Q: Which surface does the binder cover on this target, an HTH iclR-type domain-containing protein from Pseudomonadota?

Target: MSIDDREFTQHYYRASYLFARFTVPYMRNIYREFEGDMVLTLVLGEIATRNVGQFFEQPAGPLPETVLNDLAEQRRLLRPCNANSVSEATGIPRETVRRKVNALIERGWVAQDEKGHLFVTQKSAERFERFMFDTLESLLPAAQALARMLAPGAAARHDED

Starting minibinder, 85 residues: DLQFKMKIMFIFQKFMPKLMQAFIQFLEKMEEADDEGDDDEEKEKIQAEFFKTARKLFKDFLEKLVNAFKEQEEEEDDDDDDDDD

The two are predicted to dock like this:
Amino acid sequence: MSIDDREFTQHYYRASYLFARFTVPYMRNIYREFEGDMVLTLVLGEIATRNVGQFFEQPAGPLPETVLNDLAEQRRLLRPCNANSVSEATGIPRETVRRKVNALIERGWVAQDEKGHLFVTQKSAERFERFMFDTLESLLPAAQALARMLAPGAAARHDED
Amino acid sequence: DLQFKMKIMFIFQKFMPKLMQAFIQFLEKMEEADDEGDDDEEKEKIQAEFFKTARKLFKDFLEKLVNAFKEQEEEEDDDDDDDDD
Repeated sequence: MSIDDREFTQHYYRASYLFARFTVPYMRNIYREFEGDMVLTLVLGEIATRNVGQFFEQPAGPLPETVLNDLAEQRRLLRPCNANSVSEATGIPRETVRRKVNALIERGWVAQDEKGHLFVTQKSAERFERFMFDTLESLLPAAQALARMLAPGAAARHDED
Repeated sequence: DLQFKMKIMFIFQKFMPKLMQAFIQFLEKMEEADDEGDDDEEKEKIQAEFFKTARKLFKDFLEKLVNAFKEQEEEEDDDDDDDDD
């Protein structure tokens, strides 16, 4: 479904407000979790989404339990990436990405193999589980409010109960 | 239901870095304009370019959200009121 430009303009102020109500606390939480290093967040997030993107780019399929329980098996099932591809995807200069990757490795949140491939670790997943849960709980109501504002048919059904 | 929640999260995580990158580029251009002593007209042009990019990204994000919720409702209708009775 494509949103008409006039319709988008009519709702722009309210859509921006609803989105900001989620985004501002989200950015504040990221700032707190990464001690103000927002570029570190971008680099870690790009590695993670590249590693697991194939499981969510297609309809349906639970993550294999073996991925969850075995680091070696996890790496075989994960899509590899490297610092160059992260730099290209984020627009962050290569030297900066390299420094952030080293910081992530030192913290144990990223592992690098002998070929230079980068993988998020179980330690990273455990460390940020609460953050990801809190993010999802905040995101879903905001996303629903935005969708209802632009396609009110869902709201009409809900109200008839 | 978990799959739907993760789809929404994935849509957000594909959008958010693009917006942050556009904003960082905007800040860099504004700082360069300040260092070079550029006038207000040049700064307004830099701002307009950012808002044009941000508006396009936000519109694409909203379209993906609306489609995802619409698809979820279609699945619920197929599982639907006849089974509930």

A: A largely hydrophobic, helical face, including target Phe8, Phe19, Phe56, Leu139 and Leu146, plus the N-terminal loop. Two binder helices lie across it. Every structure and binding outcome here is computed rather than measured.

Q: Each mutant is compared with the best design so far, the parent. Binder Leu62, in helix 2, rests against target Phe8, Leu146 and Leu150. Does Leu62 to Lys strengthen binding?

A: No, predicted binding gets weaker, and the mutant cannot be placed reliably. A charge probably suits this oily pocket poorly.

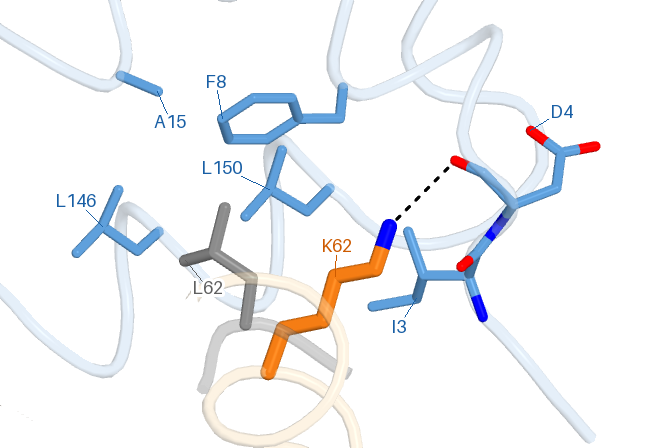
Leu62 to Lys near target Phe8, Leu146 and Leu150, with the old side chain gray, the new orange and target residues blue. The close-ups each come from a single predicted structure, whose polar contacts are dashed; some don't hold up in repeat predictions, and the text doesn't count them.

Q: Binder Phe61 touches target Phe19, while binder Glu63 meets target Ser2 and hydrogen-bonds to the Ile3 backbone. Is Phe61 to Leu with Glu63 to Asn a gain in affinity?

A: No, predicted affinity falls. The binding geometry is uncertain, and this pair alone cannot assign blame.

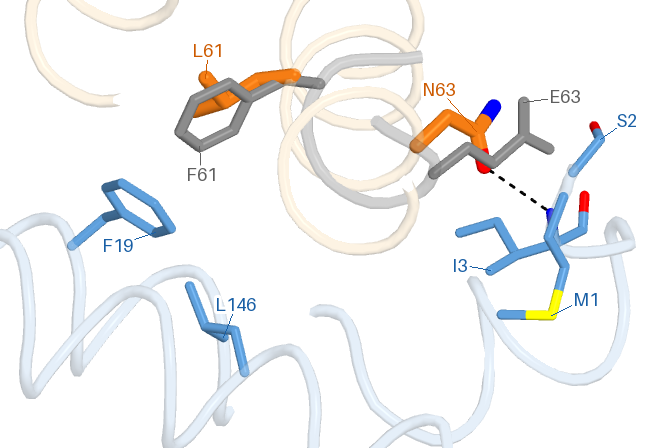
Phe61 to Leu and Glu63 to Asn near target Phe19, Ser2 and Ile3.

Q: Binder Gln3, in helix 1, only grazes target Gly61. What's the likely effect of Gln3 to Met?

A: Likely no real change in binding, so the parent stays. Met reaches target Leu63, a loop contact that seems to add little.

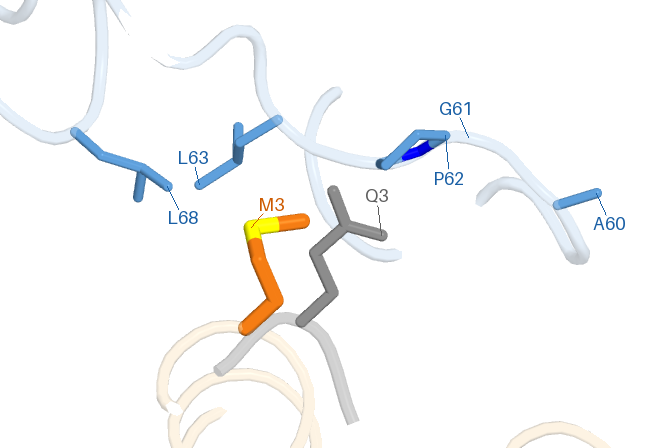
Gln3 to Met near target Gly61 and Leu63.

Q: Binder Lys59 forms a salt bridge with target Asp5 and touches Phe8. After Lys59 to Ile, with Glu63 to His beside the target's N-terminus, does binding go down?

A: Yes, it is predicted to go down, with no dependable placement. Ile cannot form the salt bridge, but either edit could be responsible.

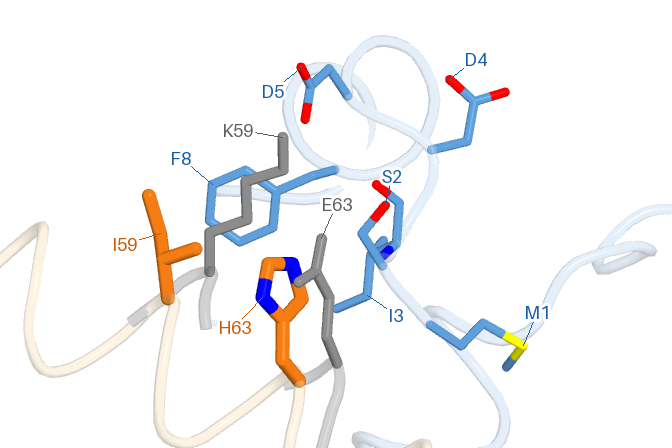
Lys59 to Ile and Glu63 to His near target Ser2, Ile3, Asp5 and Phe8.

Q: Does Phe61 to Leu alone, opposite target Phe19, weaken or strengthen the grip?

A: It weakens the predicted grip and leaves the geometry unresolved. Leu is hydrophobic too, so the ring's size or flat shape probably matters. This edit could suffice to explain the earlier pair's loss.

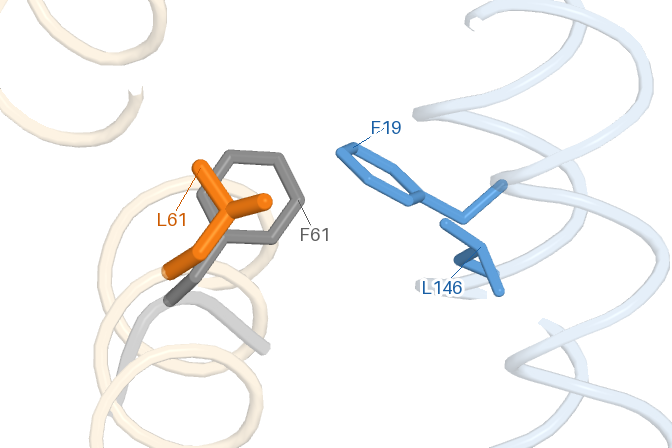
Phe61 to Leu near target Phe19 and Leu146.

Q: Binder Lys5 lies along target Leu136 and Leu140. Does Lys5 to Trp, with Gln3 to Gly beside target Gly61, strengthen the hold?

A: No, modelled binding gets weaker, and no trustworthy arrangement emerges. Gly may loosen the helix, or Trp may crowd the leucines; the two are not separated.

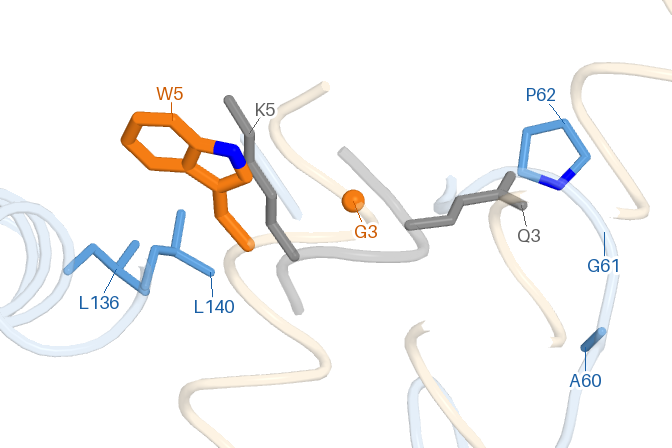
Gln3 to Gly and Lys5 to Trp near target Gly61, Leu136 and Leu140.

Q: Binder Phe10, in helix 1, contacts target Phe56 and Glu57. Is Phe10 to Tyr a gain-of-affinity substitution?

A: Yes, predicted affinity improves, and this mutant becomes the parent. Tyr keeps both contacts, adds target Thr49 and Gly53, and hydrogen-bonds to Glu57. A ring with a polar tip seems to suit this mixed patch.

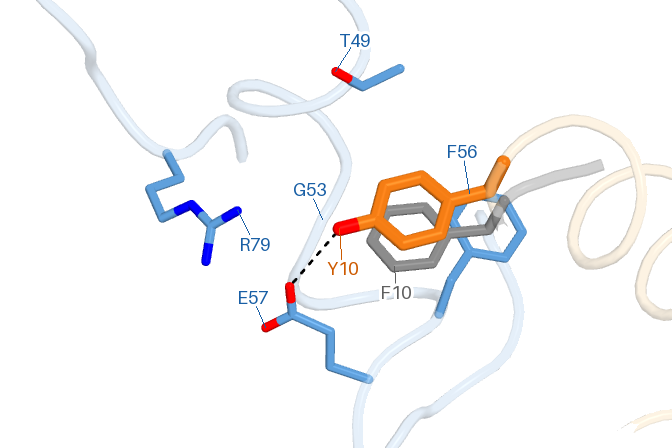
Phe10 to Tyr near target Thr49, Gly53, Phe56 and Glu57.

Q: In this parent, binder Glu63 hydrogen-bonds to target Ser2 and the Ile3 backbone. What's the likely effect of Glu63 to Asp?

A: Likely a gain in binding, so Asp63 is carried forward. Its own contacts are unchanged, but binder Lys59 gains a hydrogen bond to target Ser2, and binder Leu2 reaches target Leu68. The shorter acid may let its neighbors settle better.

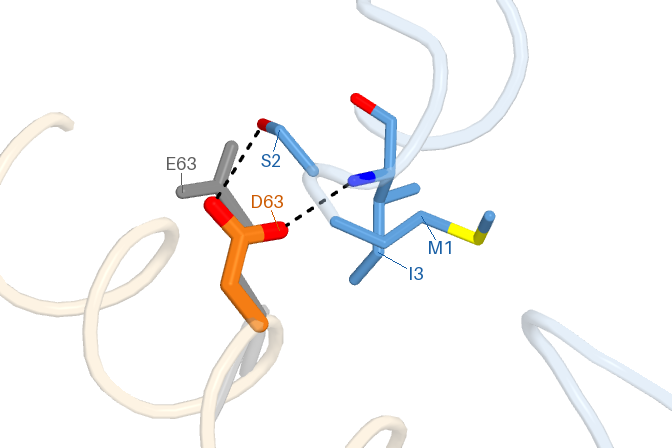
Glu63 to Asp near target Met1, Ser2 and Ile3.

Q: Binder Pro17 touches target Leu42, and binder Gln21 hydrogen-bonds to the backbone of target Thr90. After Pro17 to Asn with Gln21 to Ala, does binding go down?

A: No, predicted binding rises sharply, and both edits enter the parent. Asn17 keeps target Leu42 and hydrogen-bonds to Thr49 and the Gly45 backbone. Ala21 still touches target Thr90, without the hydrogen bond. Binder Gln13 and Met16 also engage target Tyr26. Removing proline may relax helix 1, though neither edit is isolated.

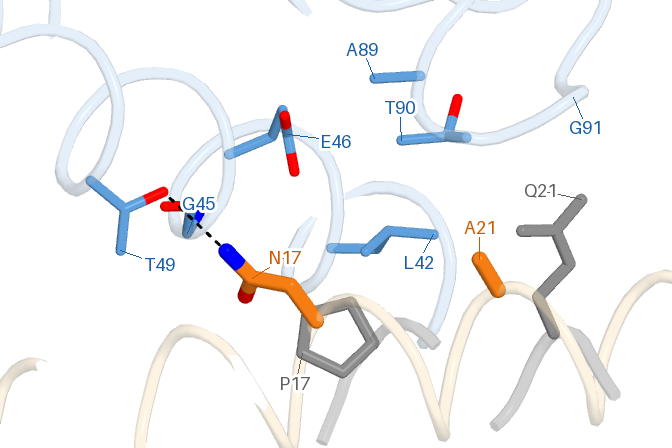
Pro17 to Asn and Gln21 to Ala near target Leu42, Gly45, Thr49 and Thr90.

Q: Binder Gln3 now meets target Pro62 and Leu63, while binder Asn67 hydrogen-bonds to the backbone of target Met1. Does Gln3 to Tyr with Asn67 to Gln weaken or strengthen the grip?

A: Neither: the predicted grip is essentially unchanged, and the parent stays. Tyr3 trades a hydrogen bond to the target's Leu63 backbone for one to Phe55's, and touches Phe56 and Leu68. Gln67 keeps its hydrogen bond. These may be roughly even exchanges.

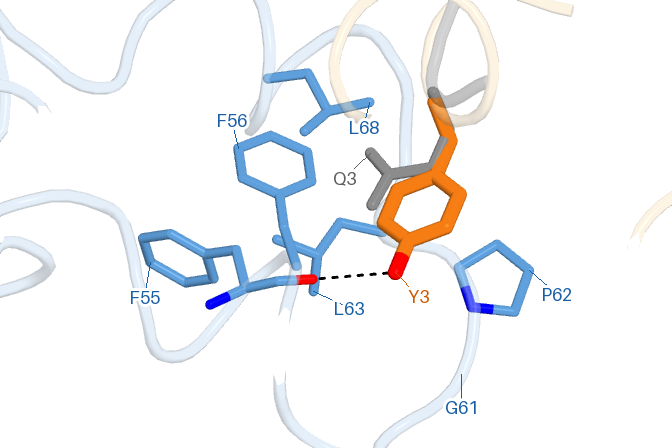
Gln3 to Tyr near target Phe55, Phe56, Pro62 and Leu68.

Q: Binder Met6 leans on target Phe56. Does Met6 to Leu strengthen binding?

A: No, predicted binding stays roughly where it was, so Met remains. Leu adds target Leu68 and Met132, but either hydrophobic side chain apparently serves.

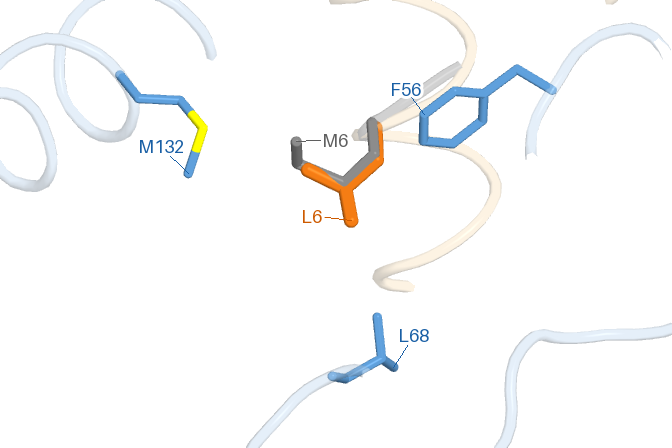
Met6 to Leu near target Phe56, Leu68 and Met132.

Q: Binder Asn17 sits by target Leu42, hydrogen-bonded to Gly45 and Thr49. Is Asn17 to Arg a gain-of-affinity substitution?

A: No, it greatly reduces predicted affinity, and Asn stays. Arg keeps those bonds and adds a salt bridge with target Glu46, so its own contacts don't explain the loss. Its bulk may displace neighbors: binder Tyr10 loses target Val52, and binder Gln13 loses target Thr49 and its hydrogen bond to Tyr26.

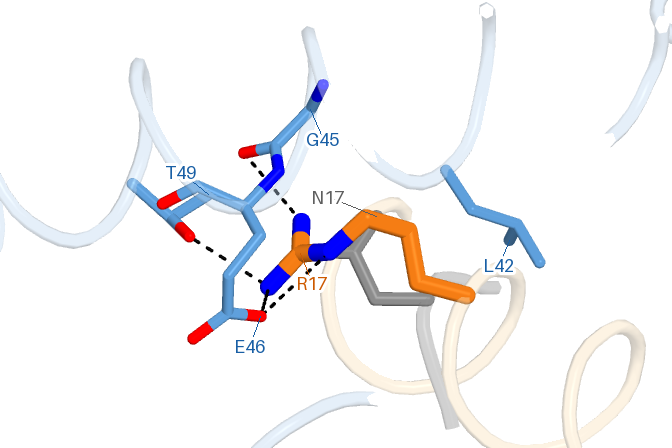
Asn17 to Arg near target Leu42, Gly45, Glu46 and Thr49.

Q: What's the likely effect of Lys5 to Arg, where the binder's Lys touches target Leu136 and Leu140?

A: Likely no real change in binding, and Lys stays. Arg meets the same leucines, presumably through its similar hydrocarbon stem. Binder Gln13 again loses its bond to target Tyr26, so that bond alone seems dispensable.

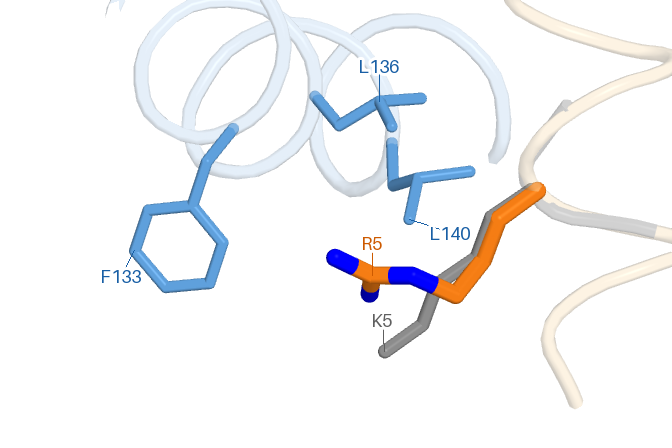
Lys5 to Arg near target Leu136 and Leu140.

Q: Binder Met9 contacts target Met132, Thr135 and Leu136. After Met9 to Leu, does binding go down?

A: No, it is predicted to stay level, and the parent is kept. Leu retains only target Met132, suggesting the other contacts contribute little.

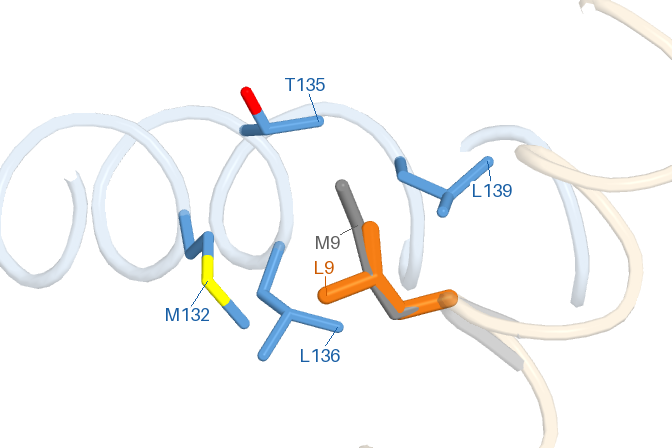
Met9 to Leu near target Met132, Thr135 and Leu136.

Q: Binder Tyr10 spans target Thr49, Val52, Gly53, Phe56 and Glu57, and binder Ala21 touches target Thr90. Does Tyr10 to Val with Ala21 to Ser weaken or strengthen the grip?

A: It weakens the predicted grip, so neither edit is kept. Val reaches only target Phe56, while Ser gains a hydrogen bond to the target's Thr90 backbone. Losing the ring and its hydroxyl is the plausible cause, though the edits come together.

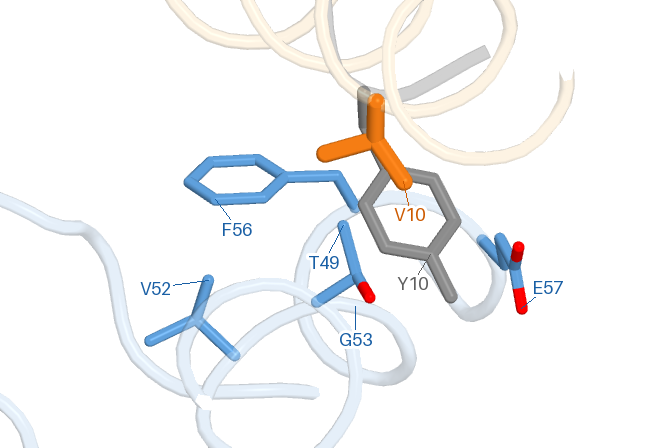
Tyr10 to Val near target Thr49, Val52, Gly53, Phe56 and Glu57.

Q: Which design is best overall?

A: The one combining Phe10 to Tyr, Pro17 to Asn, Gln21 to Ala and Glu63 to Asp. It has a confidently modelled interface and is predicted to bind far better than the start.

Final sequence: DLQFKMKIMYIFQKFMNKLMAAFIQFLEKMEEADDEGDDDEEKEKIQAEFFKTARKLFKDFLDKLVNAFKEQEEEEDDDDDDDDD

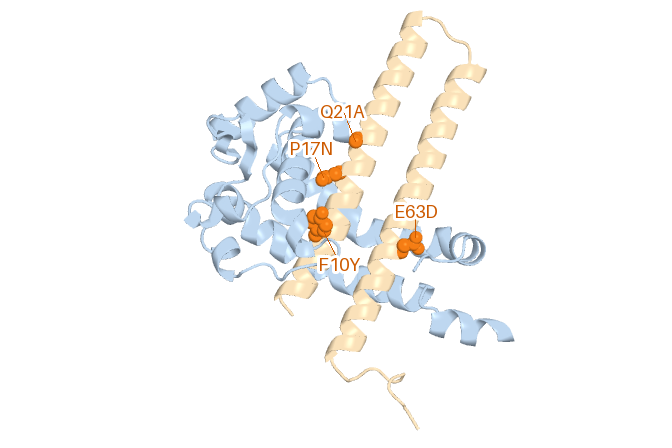
The final complex, target pale blue and binder pale orange, with side chains that differ from the start as orange spheres.

Q: What does this target want from a binder?

A: In helix 2, the predictions favor aromatic Phe61 against target Phe19, hydrophobic Leu62 among target Phe8, Leu146 and Leu150, and short, acidic Asp63 at the target's N-terminus. Binder Lys59 seems worth keeping for target Asp5, though it is never changed alone.

In helix 1, they favor Tyr10, whose ring meets target Phe56 and whose hydroxyl can reach Glu57, and compact, polar Asn17 by target Gly45 and Thr49, paired with Ala21. Binder positions 6 and 9 accept Met or Leu, position 5 accepts Lys or Arg, and position 3 tolerates Met or Tyr.

They argue against Lys at binder position 62, Leu at 61, Arg at 17 and, less certainly, Val at 10. Extra contacts, even a salt bridge, do not by themselves improve predicted binding.